# Reading a minibinder interface, edit by edit

The target is a 3-keto-disaccharide hydrolase domain-containing protein from Planctomycetia, and the sequence used here may be a single domain of it.

Target sequence: MQRLHRTLTRGRTNPLARTRFVALVAAAVVATAATAQQATAVQADAEVKKPATQNTTTDKNAPENDAADKSTKTPWITLAGHWKACQFGGEGDVVIKDGVIKMEHGDPLTGVVWTGPFDGDSANGDGQDSKNAKPLPRDNYELRWECRRDSGYDFLCAFTFPVADQYVSLVMGGWGGGITGISSIDGRDASDNETTMFKNYEDKKWYSARVRVETTKITVWVDGTELFSQPRKDHEFDIRFEMDPCTPMGIANFECDSQIRNIQLRRLHRSEIAAAQ

The binder is a 93-residue miniprotein with four helices.

Starting design: MPFFFISFGHEPTIEELLEVLEELLDEIEDEEIREKYADIIEKIIEAGSEYAKNMLHMVIDSIQQMLMLPKEEQQKFADESEERFNKLIEEAK

This is the structural model for those sequences.
């Protein structure tokens, strides 16, 4: 119950805009009925339609890529033991148990942040849990995880990670549940930049994500399918201010209950860095 | 605070999203920009995509971000948003 009702009675002095909104409401009623009929027909014809290209299933961070990677890559490490609940001011409950982070919906956000050190951190002031942890990279690394929405309708995961001295968030299932992209590029959110794409996430299904941050580009895969590869040259990267509690690395959700597991990171091998130049 | 996440407490209907959009359009002082966003909303509804609600959420966010910019930057932002929404509407068909 936003402030909608109270502001709707204030001077609607633009009759052209009002007339268009009346028409939009009427069109919405018709479109909603057609969409419901089309959705029913699509379910009936699912095998005829052509397949969503992605195999949107299961644990796709499987080791088969690791076997090929041994010749040129560093080993994956599991990020565990240094996740702590973010203080958003209205966060839901966070339970970390058996390698799984469960985040209950908040008002508006629930999340966790990694309290360990990062490359370039001073010895002072970098979280009390970081004393004995090896620093994490800010560039030339891969990050992977699995996530699922248990219930709700918006992003199951916004994973914030470094891009050198900047940060971005990969938003999974935002804007009513169907949008994935990088927040933000050149002041434009994941809903409004070159990385914006439609992707539905089914409830109670695990999805795997992998991000590679190279000095020249940011590449994202979900369930083994490359979604995009965003060049870094001539771009500024930032985050929404609401995600500040998730820096330098953290995960949040919005309007849903969700789970994250198997958070792993590796530094790129020097041969991989050279090849990307 | 038009830049904050808007929480409905439930999955909103298209009608609820349009009510928010009507209020946001009234906050746009520039008539050309206001008409541009109204045209985008109309195209989303007329297309009838399964992603219609998602795109209405995206327009809400776009207007909120645009309104936080200095006035001299708003027209360029809106023009770029229109181009991107036209592409998304076609992709969602």
């Amino acid at each position: 119950m936003q402030r909608l009702h109270r502001t709707l009675t204030r001077g609607r002095t633009n009759p052209l805009a009002r007339t268009r909104f009346v028409a939009l409401v009427a069109a919405a009623v018709v479109a909603t009925a057609a969409t419901a009929q089309q959705a029913t027909a699509v379910q009936a014809d699912a095998e005829v339609k052509k397949p969503a290209t992605q195999n949107t299933t299961t644990d796709k961070n499987a080791p088969e890529n690791d076997a090929a990677d041994k010749s040129t890559k560093t080993p994956w490490i599991t990020l565990a033991g240094h996740w702590k609940a973010c203080q958003f001011g209205g966060e839901g409950d966070v339970v970390i148990k058996d390698g799984v982070i469960k985040m209950e919906h908040g008002d508006p956000l629930t999340g966790v942040v990694w309290t360990g050190p990062f490359d370039g951190d001073s010895a002072n002031g970098d979280g009390q849990d970081s004393k004995n942890a090896k620093p994490l990279p800010r560039d030339n690394y891969e990050l992977r995880w699995e996530c699922r929405r248990d219930s709700g309708y918006d992003f199951l995961c916004a994973f914030t990670f470094p891009v050198a001295d900047q940060y971005v968030s990969l938003v999974m299932g935002g804007w009513g549940g169907g949008i994935t992209g990088i927040s933000s590029i050149d002041g434009r959110d994941a809903s409004d930049n070159e990385t914006t794409m439609f992707k539905n996430y089914e409830d109670k299904k695990w999805y795997s994500a992998r991000v590679r941050v190279e000095t020249t580009k940011i590449t994202v895969w979900v369930d083994g399918t490359e979604l995009f590869s965003q060049p870094r040259k001539d771009h500024e990267f930032d985050i929404r201010f609401e995600m500040d509690p998730c820096t330098p690395m953290g995960i949040a959700n919005f309007e849903c209950d969700s789970q994250i597991r198997n958070i792993q990171l590796r530094r790129l091998h020097r041969s991989e860095i050279a090849a990307a130049q | 605070m038009p830049f904050f996440f808007i929480s409905f407490g439930h999955e909103p209907t298209i009608e609820e999203l349009l009510e928010v959009l009507e209020e946001l359009l009234d906050e746009i002082e520039d008539e050309e920009i206001r008409e541009k966003y109204a045209d985008i909303i109309e195209k989303i509804i007329e297309a009838g995509s399964e992603y219609a609600k998602n795109m209405l959420h995206m327009v809400i966010d776009s207007i909120q971000q645009m309104l936080m910019l200095p006035k001299e930057e708003q027209q360029k932002f809106a023009d770029e948003s229109e181009e991107r929404f036209n592409k998304l509407i076609e992709e969602a068909k």

The site has two parts. One is a largely helical stretch near the target's N-terminus, where Arg20 lies beside the nonpolar Phe21, Leu24, Ala27 and Ala28. The other is made mostly of loops and short strands. It offers aromatic rings (Tyr153, Trp175, Phe198, Phe254), a run of glycines starting at Gly176, and polar side chains such as Arg188, Ser191, Asp192 and Arg240.

All structures and binding effects described here are inferred by computation, and none has been measured. Each round makes an edit to the reference, meaning the best design so far, and compares the result with it.

## Round 1: N54D

What happens when N54D puts a negative charge in the binder's third helix?

Prediction: The edit is tolerated, with no clear gain, so the starting design remains the reference. Asn54 hydrogen-bonds to the backbone of the target's Trp175 and Gly176 and rests against Ile179. Asp54 keeps the Ile179 contact but bonds to the backbone of Gly177 and Gly178 instead. The binder repositions, and its Tyr51 reaches Gly178. Glycines leave their backbone accessible, which may let either short polar side chain find partners.

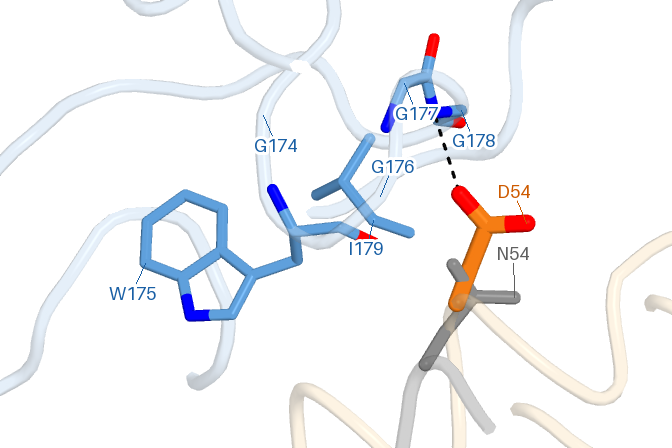
N54D beside target residues Gly174 to Ile179, with the old side chain in gray, the new one in orange and the target's residues in blue. The close-ups each come from a single predicted structure, whose polar contacts are dashed; the text counts only contacts that most of the models share.

## Round 2: D39N

How does the binder respond when D39N removes a charge from its second helix?

Prediction: The effect is neutral, and the edit is not kept. Asp39 forms a salt bridge with the target's Arg20, whereas Asn39 has no lasting partner on the target. The binder's Ile45 also loses touch with Ala27. In the reference, the binder's Glu35 and Glu42 pair with the same arginine, so this bridge may be dispensable.

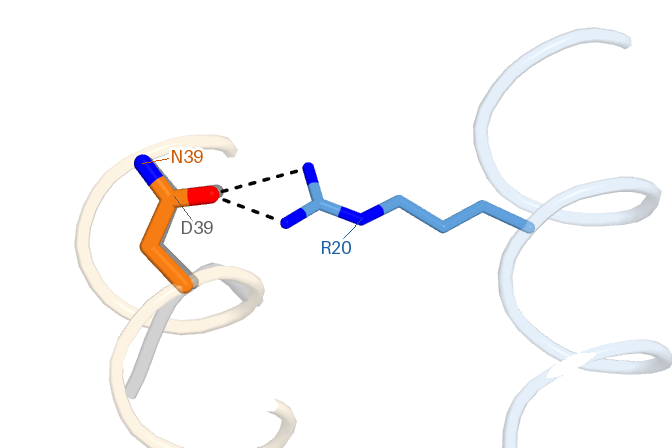
D39N with the target's Arg20.

## Round 3: K76R

Does it matter which basic residue sits at binder position 76, as K76R tests?

Prediction: Binding is expected neither to improve nor to suffer, and Lys76 stays. This lysine in the fourth helix only grazes the target's Arg188, and Arg76 makes no persistent contact. The binder settles differently, and its Ile45 leaves Ala27. The position probably lies too far out for either side chain to contribute much.

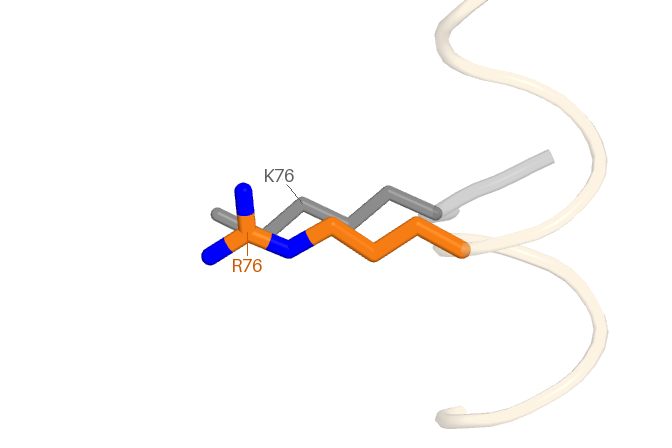
K76R, with no target residue near enough to be drawn.

## Round 4: I45S

What follows from I45S, which trades a branched hydrophobic residue in the second helix for a small polar one?

Prediction: The swap is tolerated and leaves the reference unchanged. Ile45 lies against the target's Leu24, Ala27 and Ala28, a natural nonpolar match, while Ser45 holds no stable contact. The binder moves, and its Glu22 comes away from Phe21. Such losses would normally carry a cost, so the contacts do not explain this result.

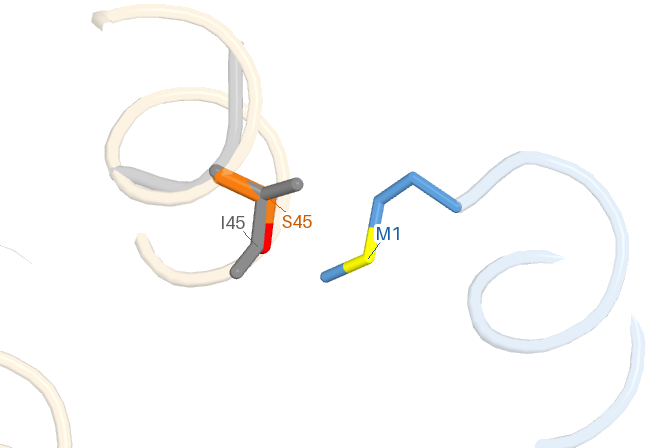
I45S near the target's Met1, with the old binder laid onto the new pose.

## Round 5: E11P

What does the proline of E11P do in the loop ahead of the binder's first helix?

Prediction: It is neutral for binding and is not carried forward. Glu11 leans on the target's Tyr153, and Pro11 does the same. Both the aliphatic stem of glutamate and the ring of proline can lie against an aromatic ring, which suggests that this contact does not need the charge.

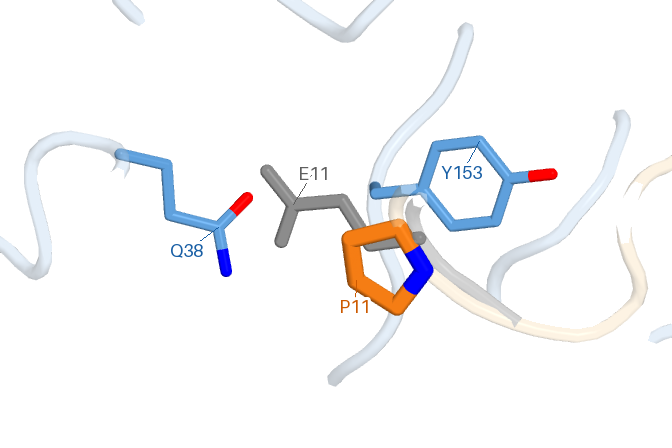
E11P with the target's Gln38 and Tyr153.

## Round 6: E42W

How does the second helix fare when E42W replaces an acid with a large aromatic side chain?

Prediction: The tryptophan is tolerated but brings no advantage, so Glu42 remains. The glutamate makes a salt bridge with the target's Arg20 and touches Leu24. Trp42 finds no consistent contact, and the binder adopts a different placement. As in round 2, one of the acids facing Arg20 appears expendable.

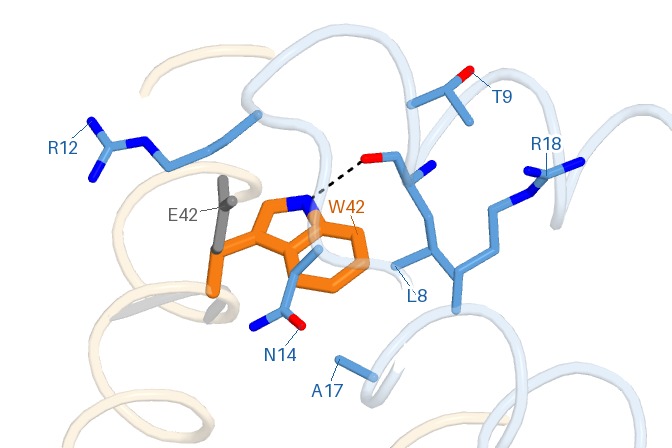
E42W with the target's Leu8, Thr9, Arg12, Asn14, Ala17 and Arg18, the old binder being laid onto the new pose.

## Round 7: E15D

What comes of shortening an acidic side chain in the first helix with E15D?

Prediction: No real change in binding is expected, and the reference stands. Glu15 just brushes the target's Val29. With the binder repositioned, Asp15 brushes Gln2 instead. The binder's Glu22 loses Phe21 and its Ile45 loses Ala27. That these contacts can lapse without a predicted penalty hints that the target's N-terminal region is only loosely held.

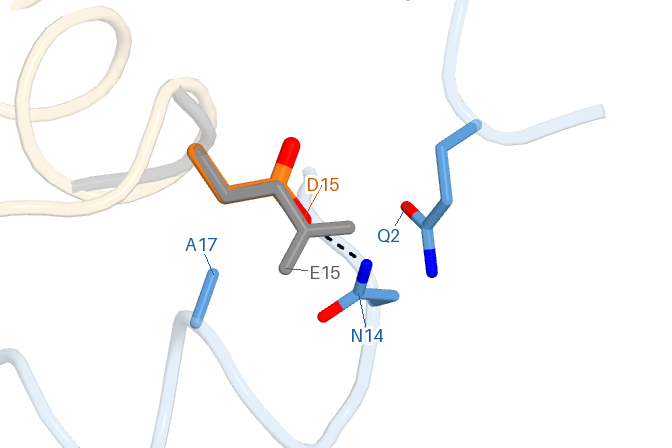
E15D with the target's Gln2, Asn14 and Ala17, the old binder being laid onto the new pose.

## Round 8: I14D

How does I14D, a switch from nonpolar to charged in the first helix, affect binding?

Prediction: The outcome is neutral, and Ile14 is retained. The isoleucine has only marginal contact with the target's Ala28 and Thr32, and Asp14 has none that persists. Burying a carboxylate is usually costly, but this one presumably avoids burial at the interface, and there is little contact to lose.

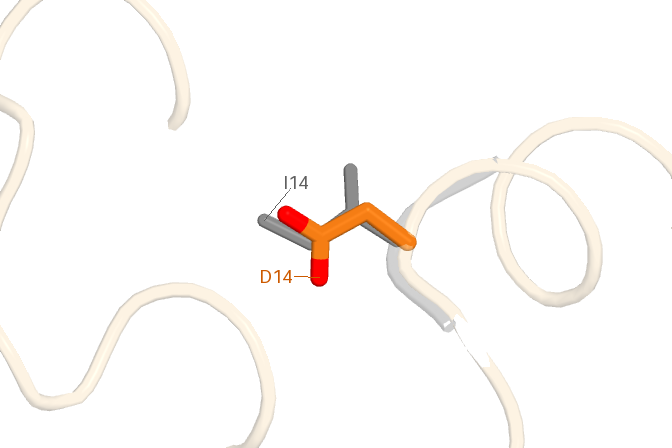
I14D, with the old binder laid onto the new pose and no target residue close enough to show.

## Round 9: I41V

What is the effect of trimming a carbon from the second helix with I41V?

Prediction: The smaller residue is tolerated, though it does not displace the reference. Ile41 and Val41 both sit against the target's Leu24. Elsewhere, the binder's Leu18 meets Val25 and its Glu23 meets Leu8. Either branched side chain seems to suit the leucine, and the added contacts bring no clear predicted benefit.

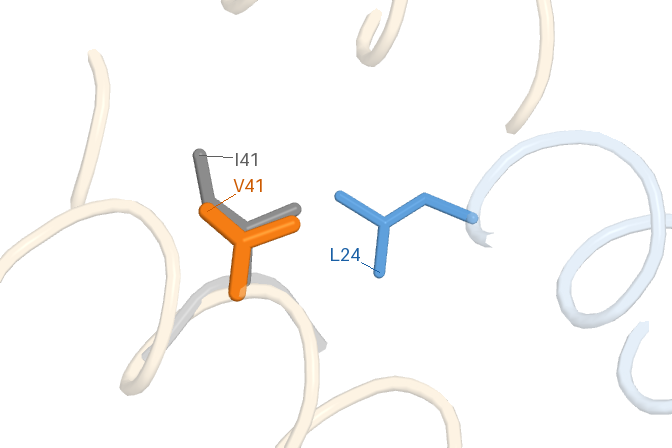
I41V with the target's Leu24.

## Round 10: E23V

What happens when E23V makes a position in the first helix nonpolar?

Prediction: The edit is expected neither to help nor to hurt, and it is set aside. In the reference, Glu23 has no regular contact with the target, and Val23 only skims the target's Val25. The binder shifts, again parting its Glu22 from Phe21 and its Ile45 from Ala27. The valine probably buries too little surface to matter.

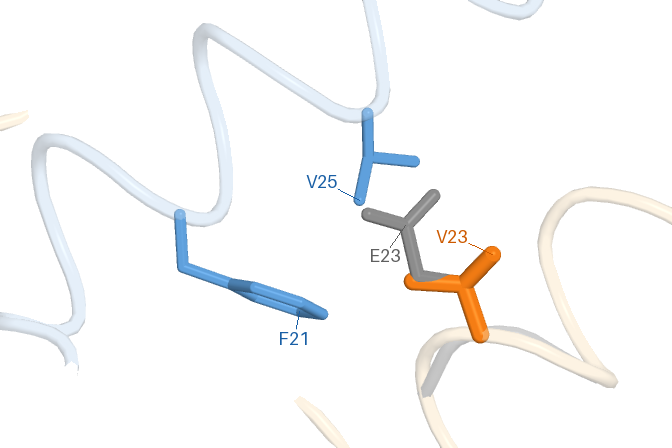
E23V with the target's Phe21 and Val25, the old binder being laid onto the new pose.

## Round 11: F77W

What does a larger ring in the fourth helix, introduced by F77W, do to binding?

Prediction: Its effect is neutral, so Phe77 stays. Both Phe77 and Trp77 lie against the target's Arg188 and hydrogen-bond to it through their own backbone. A backbone bond can survive a change of side chain, and either ring can cover part of an arginine, which plausibly makes them interchangeable here.

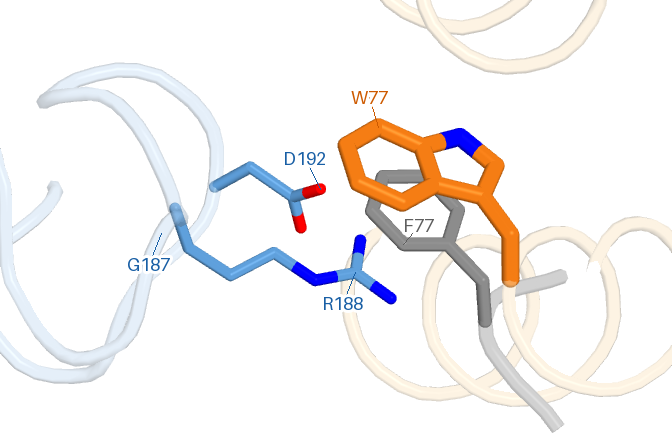
F77W with the target's Gly187, Arg188 and Asp192.

## Round 12: A92L

How does the design respond when A92L adds bulk near the binder's C-terminus?

Prediction: Leucine is tolerated without being an improvement, and the starting design is still the reference. Ala92 and Leu92 each touch the target's Phe198, and with the edit the binder's Met58 reaches that ring too. However, the binder's Asn54 loses Ile179, its Arg84 loses Asn193, and its Asp61 gives up a salt bridge with Arg240. The gain and the losses may offset one another.

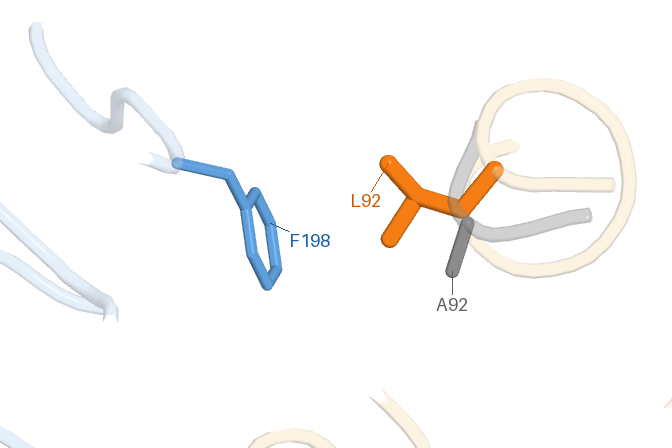
A92L with the target's Phe198.

## Round 13: H57Q

What follows when H57Q exchanges a ring in the third helix for a flexible amide?

Prediction: The edit is expected to help, and this design becomes the reference. His57 rests against the target's Trp175 and Gly176. Gln57 keeps the tryptophan contact and forms a hydrogen bond to the Gly176 backbone. Further away, the binder's Leu18 gains Val25 while its Pro12 loses Tyr153. The new bond is the likeliest source of the benefit, since glutamine has the reach and flexibility to align its amide with an exposed peptide group.

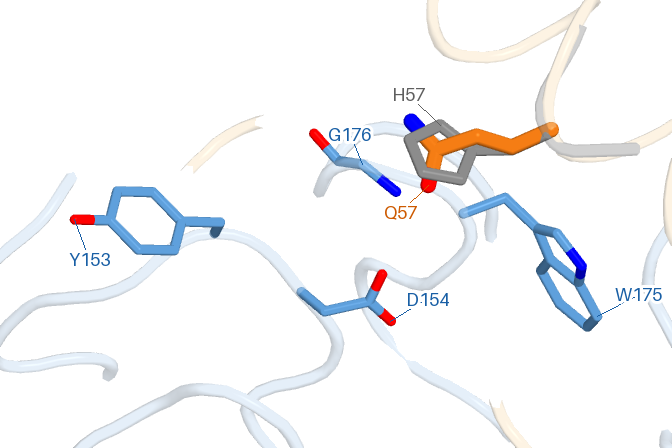
H57Q with the target's Tyr153, Asp154, Trp175 and Gly176.

## Round 14: M58A

With Gln57 in place, what does M58A do by cutting the neighbouring side chain down to a methyl group?

Prediction: The edit is predicted to be advantageous and joins H57Q in the new reference. Met58 touches the target's Trp175, Ile179 and Ser191, whereas Ala58 touches only Ser191. Yet other binder residues gain contacts: Asp61 now presses against Ser191, and Ser62 and Phe85 against Asp192. The binder's Pro2 loses Phe241. A reasonable inference is that methionine acts as a spacer, and that alanine lets the third and fourth helices sit more snugly on this target loop.

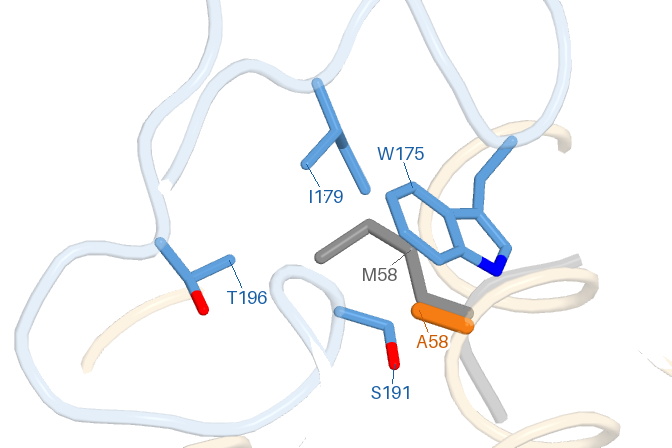
M58A with the target's Trp175, Ile179, Ser191 and Thr196.

## The resulting design

The best design overall carries H57Q/M58A. It is predicted to bind better than the starting design, and its interface is modelled with confidence.

Final design: MPFFFISFGHEPTIEELLEVLEELLDEIEDEEIREKYADIIEKIIEAGSEYAKNMLQAVIDSIQQMLMLPKEEQQKFADESEERFNKLIEEAK

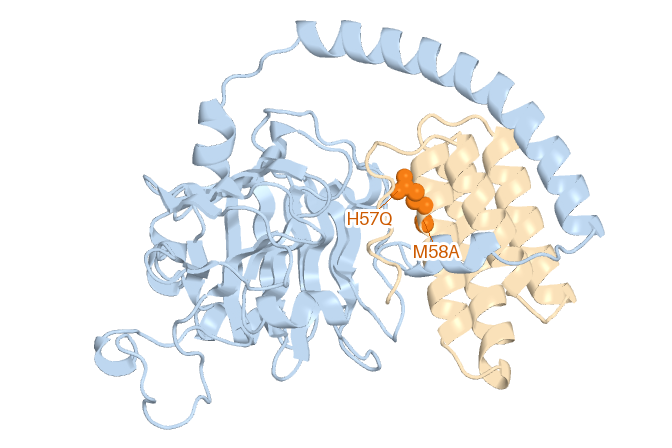
The whole final complex, with the target in pale blue, the binder in pale orange and the side chains that differ from the start as orange spheres.

## What this target wants from a binder

The predictions favor a close fit between the binder's third helix and the target surface around Trp175, Gly176 and Ser191. They favor glutamine at position 57, where it can bond to the target's backbone, and a small side chain at 58, though alanine there is tested only alongside Gln57. Position 54 accepts either asparagine or aspartate against the glycine run.

In the final model, the binder's polar Asp61, Ser62, Gln65, Glu80 and Ser81 engage the target from Arg188 to Asp192, and Asp61 also pairs with Arg240. The binder's Tyr51, Met55, Leu88 and Ala92 gather around Phe198, while its Phe5 meets Leu109 and Phe254. Of these, only position 92 is varied, so their importance is inferred from the structure. Position 77 takes either phenylalanine or tryptophan against Arg188.

No edit is predicted to be damaging, so the cautions are modest. The predictions argue against the bulk of methionine at 58 and against relying on contact gained at the margins. Around the target's N-terminal helix, individual salt bridges and nonpolar contacts come and go with little computed effect.